# Designing a minibinder for a DUF3077 domain-containing protein

The target is a DUF3077 domain-containing protein from Pseudomonadota.

Target sequence: MINPPLNKTLGVITFSTCGKQPNLHRLFRVNSGVPIRDALEHASELLHYSKMLALDAAMDKSADRYAWAAHYLGEMAKAVVDDLANGMLPNGVAEEGEGVGV

Starting binder sequence: GKSSDDYDFFKEAIDAAEDLDDPIEGPLESDDDDDEDEEILIAILRAVKKYWKRFEKINPSAFSSEDLGRLAVKLDELDDEIKAIIKFMKKS

Co-folded model of the target and the binder:
Amino acid sequence: MINPPLNKTLGVITFSTCGKQPNLHRLFRVNSGVPIRDALEHASELLHYSKMLALDAAMDKSADRYAWAAHYLGEMAKAVVDDLANGMLPNGVAEEGEGVGV
Amino acid sequence: GKSSDDYDFFKEAIDAAEDLDDPIEGPLESDDDDDEDEEILIAILRAVKKYWKRFEKINPSAFSSEDLGRLAVKLDELDDEIKAIIKFMKKS
Repeated sequence: MINPPLNKTLGVITFSTCGKQPNLHRLFRVNSGVPIRDALEHASELLHYSKMLALDAAMDKSADRYAWAAHYLGEMAKAVVDDLANGMLPNGVAEEGEGVGV
Repeated sequence: GKSSDDYDFFKEAIDAAEDLDDPIEGPLESDDDDDEDEEILIAILRAVKKYWKRFEKINPSAFSSEDLGRLAVKLDELDDEIKAIIKFMKKS
């Protein structure tokens, strides 16, 4: 009760890169507060369709849209997993590469 | 140039992930109930490690049919890991 359990998304992972170098941005963010089971179940659905589209793209290289759709769905699933991983990291060991706070 | 570097990186990432297949389903049995959250964390971190960090920068149009087939296998393996985590949490 004192600490909320690490069973929900943090909402810190962004994805879907847009813009032009060197000013790239990420358009979407994993929403915070989603129960981990629901988020993982949805990520599994995304991966299922991502796999099917990757296979479709492998069978028909003229349909570039299948490869892109597989990539986008995979990116969404990865963002969910990354967000959950950040919420479960031990204290004091977040992301070392950020350098925020100096 | 750049597409060639991304293509080589993607292929190396797939090959490296295939080399790490062996101990994924190793003995992750925990004797302690309080370690359940750590087991879930380790499984999630393992899944994140299988997803290469440059996935969001990949140009799918540059993949060959063989690379796309390998991608589908990797996506299926990640899905299997996630399903295992979900079943563990549901105890069903």

All structures and binding outcomes here are computed predictions, not measurements.

## Design 1

What do Y51W, L75V, L78V and I86L do to the starting binder?

Predicted binding stays about level. W51 adds target L47 and A77 to its K78 contact, V75 trades target S50 for L47, V78 leans more on L47, and L86 adds target R37. These extra contacts bring no net benefit. The starting binder remains the template, which changes only when a design beats it.

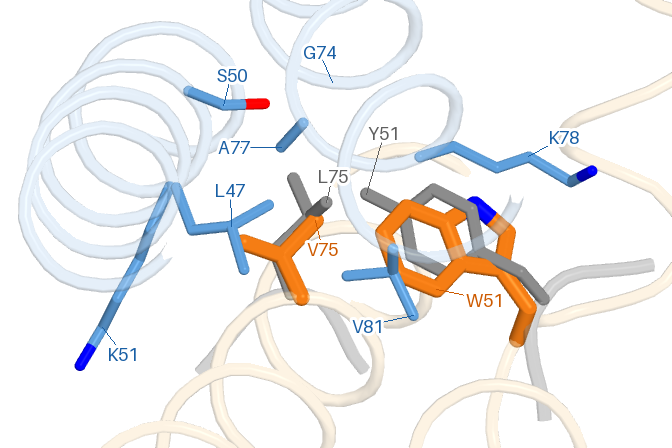
L75V and Y51W near target L47, K51 and K78, with old side chains gray, new ones orange and target residues blue. Only one of the repeated predictions is pictured each time, with dashes for its possible hydrogen bonds; some don't hold up in repeat predictions, and the text doesn't count them.

## Design 2

How does the template respond to L45F and E56Q?

The pair is predicted to diminish binding. F45 leaves target L89 for a nonpolar patch including V81, L84 and M88. Neutral Q56 escapes the like charge of target E75 but forfeits a salt bridge to target R26, which may outweigh the added packing.

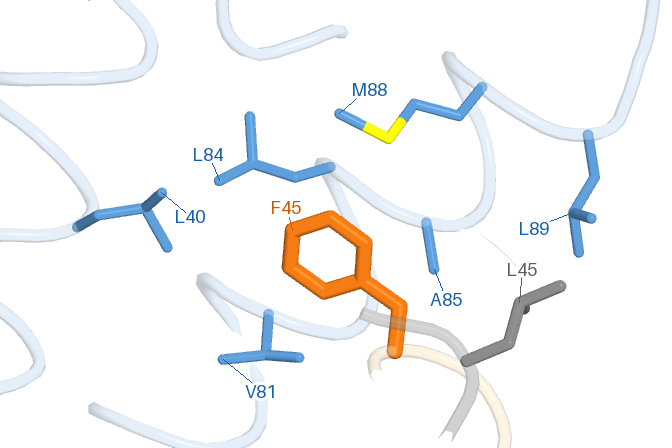
L45F beside target V81, L84, M88 and L89.

## Design 3

What follows from L68A and I82V?

This design comes out far behind in the prediction, and its placement is uncertain. In the template's third helix, L68 covers target A57, A58 and K61, while I82 meets target L40. Shortening both plausibly leaves hydrophobic gaps.

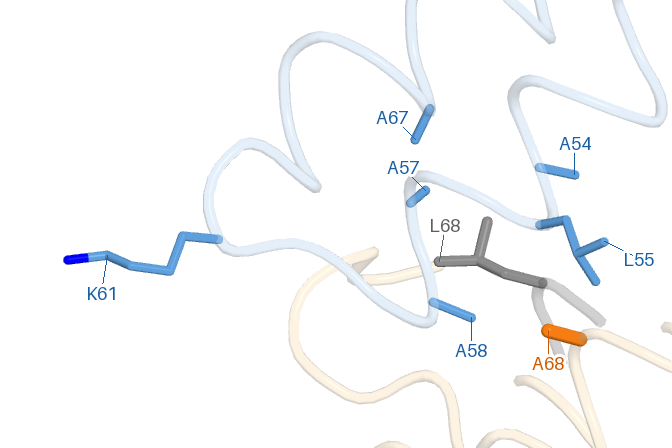
L68A near target A57, A58 and K61.

## Design 4

What is the effect of K2R, L41I and S65D?

Predicted binding drops sharply, with no reliable docking. Binder K2 has no lasting target contact, L41 rests on target M88, and S65 hydrogen-bonds to the backbone of target A58. A charged aspartate may suit that close approach poorly, though its effect is not isolated.

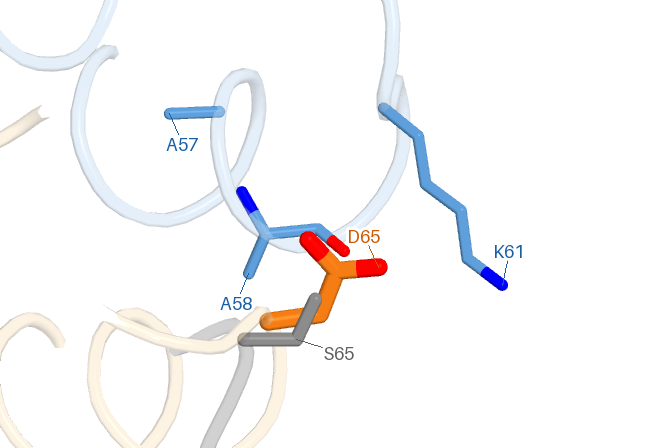
S65D near target A57, A58 and K61.

## Design 5

How do F63Q and A72L fare?

They are predicted to diminish binding greatly, leaving the complex ill defined. Binder F63 bonds to target K61 through its backbone, which glutamine could also do. Binder A72 lies against target L55, where leucine may be too bulky.

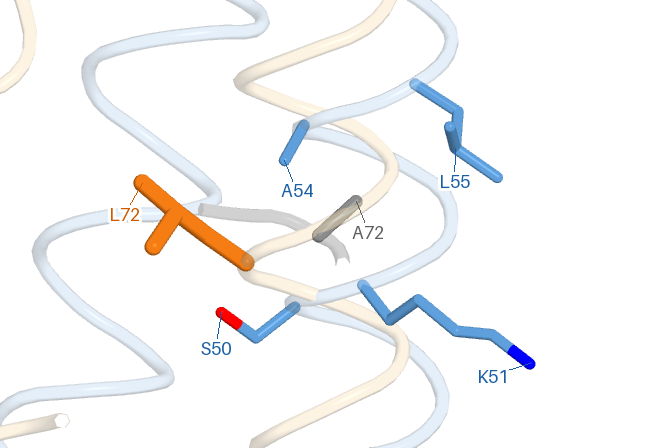
A72L, laid onto the earlier design's pose, near target K51, A54 and L55.

## Design 6

What happens with L68T and D79S?

The design falls far behind in the prediction and finds no dependable fit. Threonine offers less nonpolar surface than leucine to target A57 and A58. Serine shortens the binder side chain that hydrogen-bonds to target S44 and touches L47. Either could be responsible.

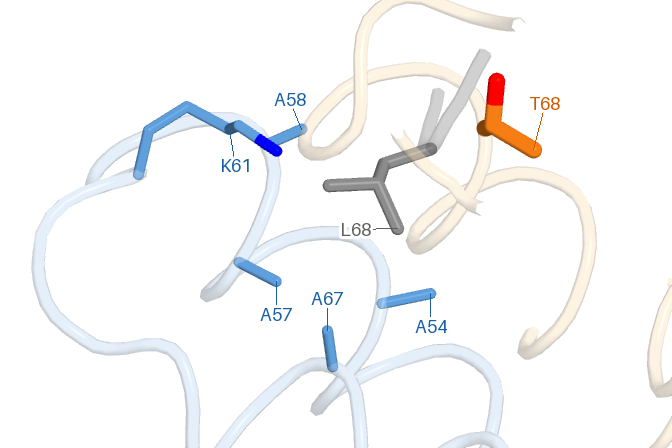
L68T, laid onto the earlier design's pose, near target A57, A58 and K61.

## Design 7

What comes of F55H, E56M and I86T?

A large loss of binding is predicted, and the arrangement is uncertain. More polar residues replace binder F55, against target H71, G74 and E75, and binder I86, against target L40 and E41. Methionine also cannot form the salt bridge to target R26. The losses may compound.

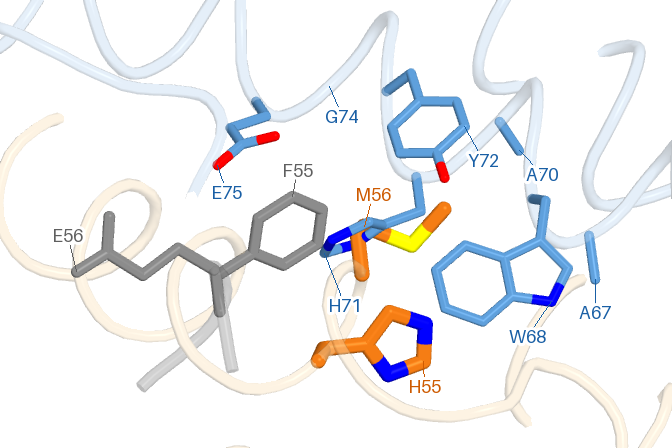
E56M and F55H, laid onto the earlier design's pose, near target H71, G74 and E75.

## Design 8

Where do F63M, D76E and D79N leave the binder?

It comes out ahead in the prediction, and this design becomes the template. N79 keeps aspartate's contacts with target S44 and L47 and adds a hydrogen bond to the S44 backbone. An amide can donate hydrogen bonds where a carboxylate cannot, which may explain the gain. Meanwhile, M63 loses the bond to target K61, and E76 touches target K51 without the former salt bridge.

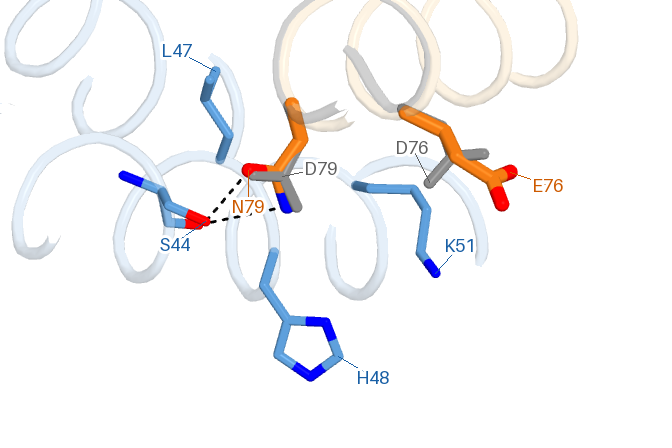
D79N and D76E near target S44, L47 and K51.

## Design 9

What do W52F and L75Y change?

They are predicted to boost binding, and both enter the template. Tryptophan at binder position 52 meets only target K78, whereas phenylalanine also reaches L47, A77 and V81. Y75 retains target S50 and K51, extends to L47, A54, A70 and G74, and hydrogen-bonds to the A70 backbone. Small target residues probably leave room for its ring, although binder F55 loses target H71 and G74.

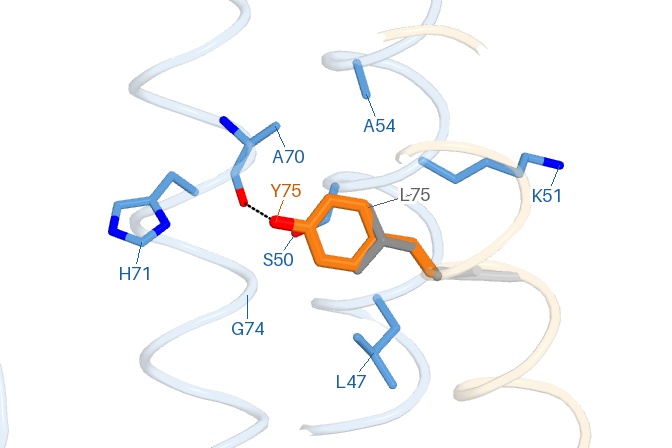
L75Y among target L47, S50, K51, A54, A70 and G74.

## Design 10

How does the template take R46K and L78F?

This design comes out behind in the prediction. The old residues only graze the target, whereas binder K46 rests on target L89 and binder F78 on target L47. The closer contacts do not explain the decline.

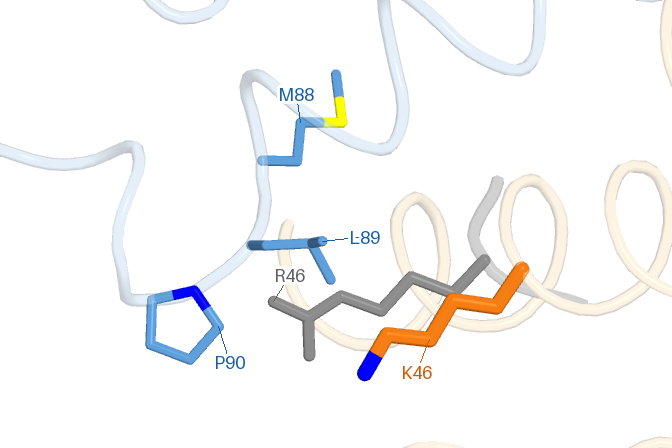
R46K near target M88, L89 and P90.

## Design 11

What results from P60N, L78V and I86Q?

Modelled binding falls steeply, and no placement is convincing. Binder P60 nestles against target A67, W68 and H71, and its rigid ring may steady the binder's loop. Glutamine puts a polar group where I86 meets target L40. L78V was part of the level result in design 1, so the other substitutions are likelier causes.

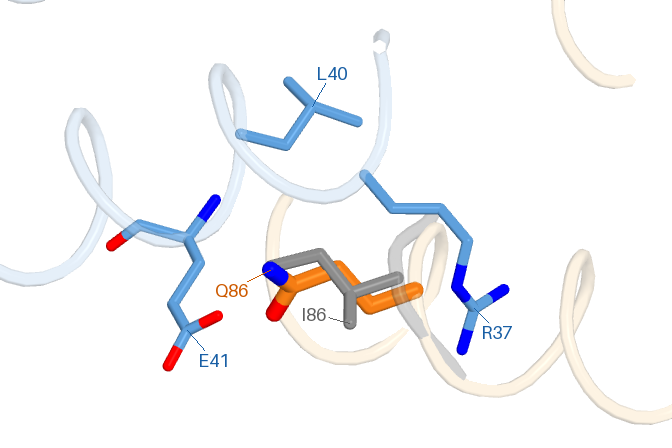
I86Q near target R37, L40 and E41.

## Design 12

What do F52I, P60F and L68G produce?

The trio is predicted to diminish binding severely. Binder I52 keeps only target K78, and G68 leaves target A57 and scarcely meets A58. F60 preserves proline's contacts and adds a backbone hydrogen bond to target W68, but binder S61 loses its bond to target D64. Lost hydrophobic coverage is a reasonable explanation.

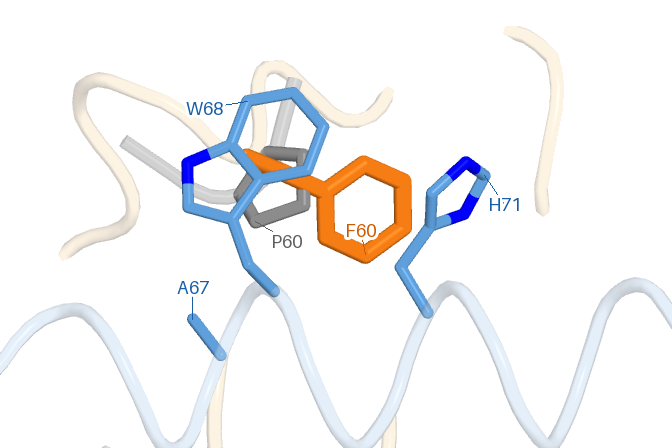
P60F beside target A67, W68 and H71.

## Design 13

What happens with Y75W and N79D?

The prediction puts this design far behind. W75 gains a hydrogen bond to target S50 but loses A54 and A70, including the backbone bond. D79 gives up the bond to target S44's backbone, and binder F52 slips off target L47 and A77. The result suggests that these backbone bonds matter, without separating them.

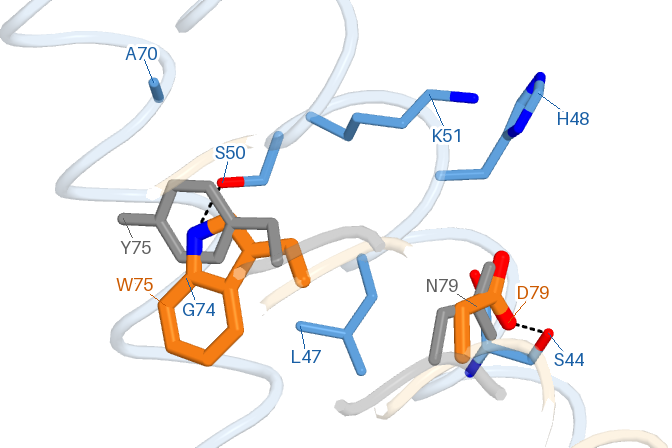
Y75W and N79D near target S44, S50, A70 and G74.

## Design 14

How do F52W and I82F perform?

They come out far behind in the prediction. W52 meets the same target residues as phenylalanine, and F82 adds target A43, L47 and V81 to L40 and S44. Binder L45 shifts from target M88 to L84 and A85. Crowding is possible, but the contacts give no clear cause.

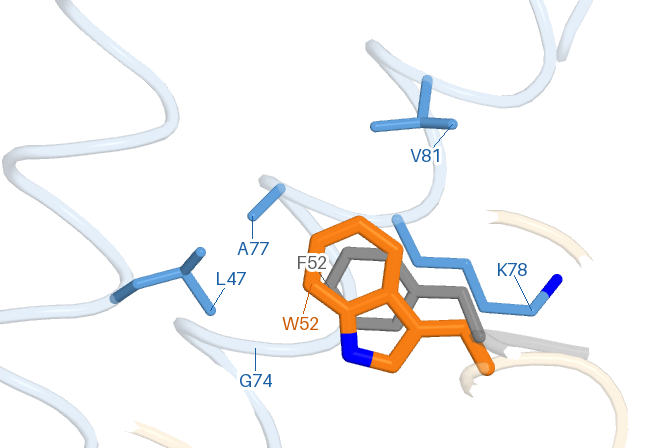
F52W near target L47, A77, K78 and V81.

## Design 15

What is the outcome of P60K and N79M?

Binding is predicted to weaken greatly, with no trustworthy orientation. Lysine replaces the compact proline beside target W68 with a flexible, charged chain. Methionine cannot reproduce asparagine's hydrogen bonds to target S44. Both losses could contribute.

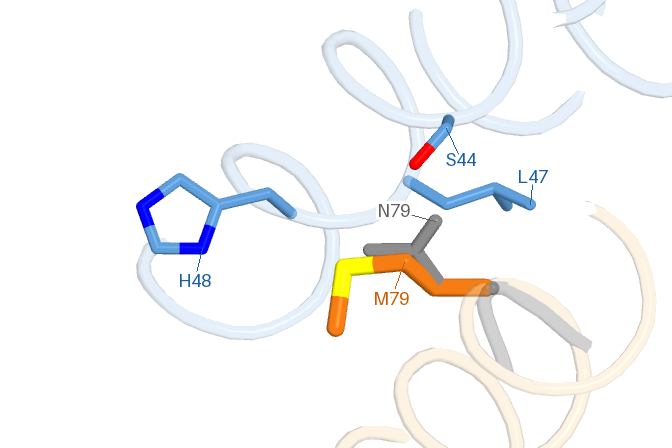
N79M near target S44, L47 and H48.

## Design 16

What do L78Y and N79S do?

Together they are predicted to diminish binding substantially. Y78, like leucine, only brushes target L47. S79 still hydrogen-bonds to target S44, backbone included, but no longer packs against it. Hydrogen bonding alone may therefore be insufficient here, or the tyrosine may carry the cost.

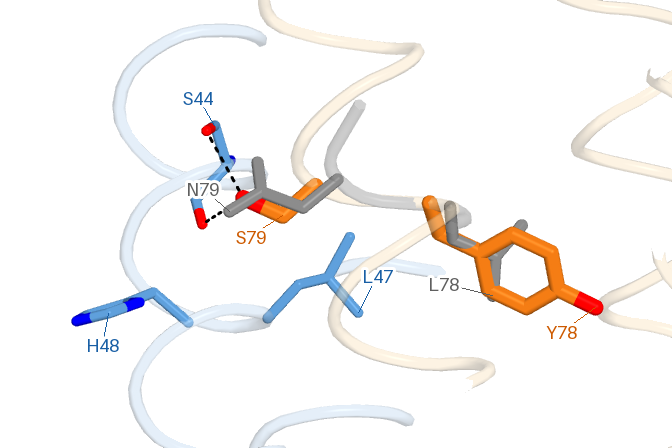
N79S and L78Y near target S44, L47 and H48.

## Design 17

How do L45R and I86M affect the template?

The design comes out behind in the prediction. R45 moves from target M88 to A85 and L89, bringing charge to a nonpolar surface, a possible penalty. M86 keeps target L40 and E41. Elsewhere, binder F52 loses target L47 and A77, while binder F55 regains H71 and G74.

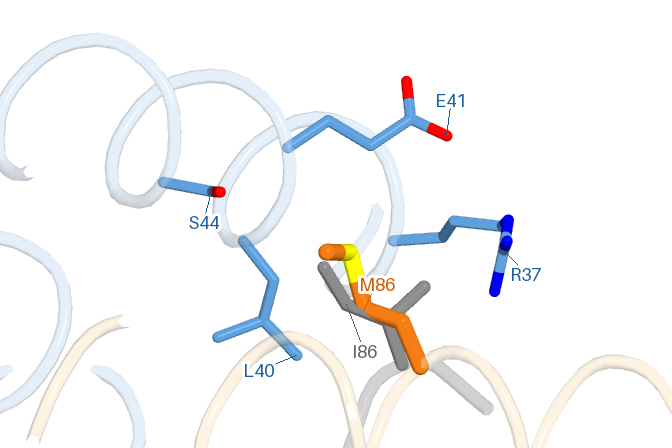
I86M near target R37, L40 and E41.

## Design 18

What follows from L45F, K49N and M89Q?

Predicted binding suffers a large drop. F45 again spreads over target V81, L84 and M88, but the shorter N49 hardly reaches target D82 and A85. Binder Q89 exchanges packing against target I36 and R37 for a backbone hydrogen bond to R37. The broader ring apparently cannot offset those losses, and may itself fit poorly.

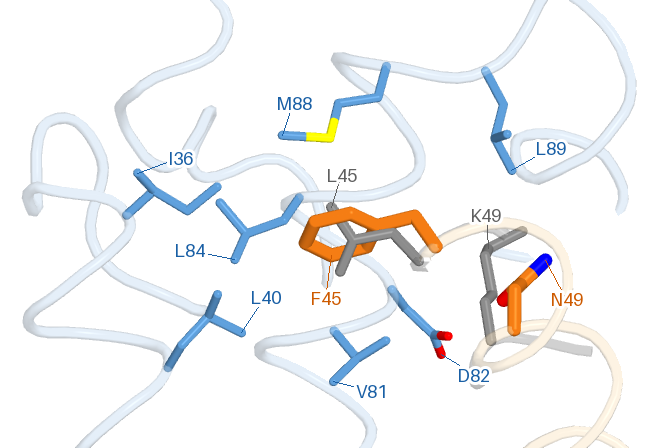
L45F and K49N near target V81, D82, L84 and M88.

## Design 19

What do L41Y, I42T, R46M and A84T bring?

They are predicted to boost binding, and all are kept. Binder Y41 reaches target M88, where the template's leucine has no lasting contact, and T42 stays on M88. M46 lies against target A85 and L89, while binder T84 remains off the interface. Binder L45 adds target V81, L84 and A85. Fuller coverage of this hydrophobic patch probably helps, though no single substitution can be credited.

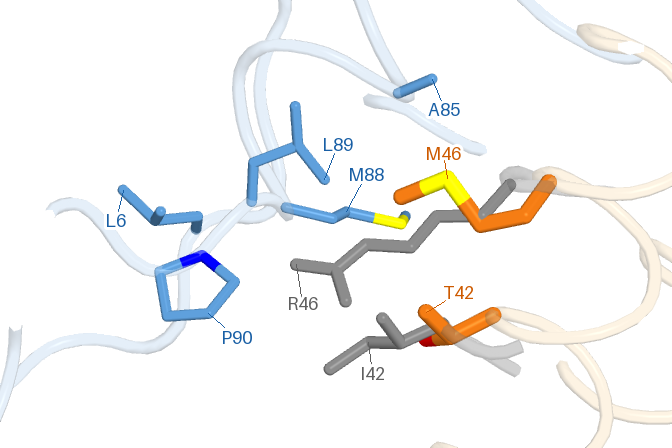
R46M and I42T near target A85, M88 and L89.

## What the predictions favor

Design 19 is the best overall, combining the substitutions of designs 8, 9 and 19. It comes out far ahead of the starting binder in the prediction, with a confidently modelled interface.

Final binder sequence: GKSSDDYDFFKEAIDAAEDLDDPIEGPLESDDDDDEDEEIYTAILMAVKKYFKRFEKINPSAMSSEDLGRLAVKYEELNDEIKTIIKFMKKS

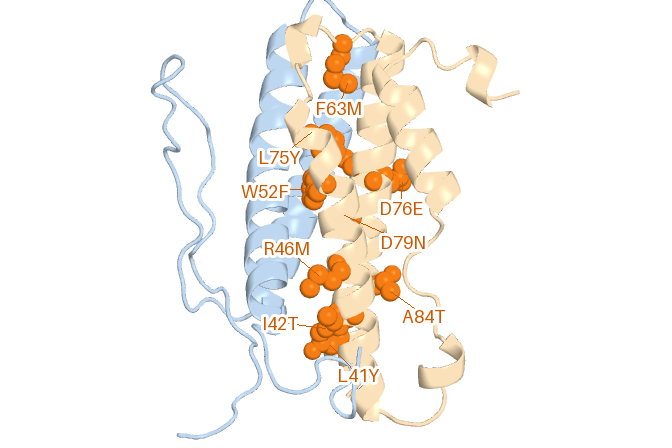
The whole final complex, with the target pale blue, the binder pale orange and side chains that differ from the start as orange spheres.

Because substitutions came in groups, preferences at individual positions are inferences.

Along the binder's second helix, the predictions favor hydrophobic coverage of target V81, L84, A85, M88 and L89, supplied by Y41, L45, M46 and V48. Binder F52 fits between target L47, A77 and V81, while binder E56 forms a salt bridge with target K78. In the binder's loop, P60 sits against target W68 and H71, and S61 hydrogen-bonds to target D64 and W68.

In the third helix, the predictions favor a small polar residue at 65 and leucine at 68, facing target A58, and a small residue at 72, facing target L55. Binder Y75 and N79 combine packing with hydrogen bonds to the target backbone at A70 and S44, and E76 pairs with target K51. Binder I82, I86 and M89 cover target L40 with aliphatic surface.

The predictions argue against shrinking binder L68, replacing P60 or N79, putting polar residues at 86 or 89, placing arginine at 45, or adding aromatic bulk at 45, 78 or 82. Extra contacts alone do not ensure better predicted binding.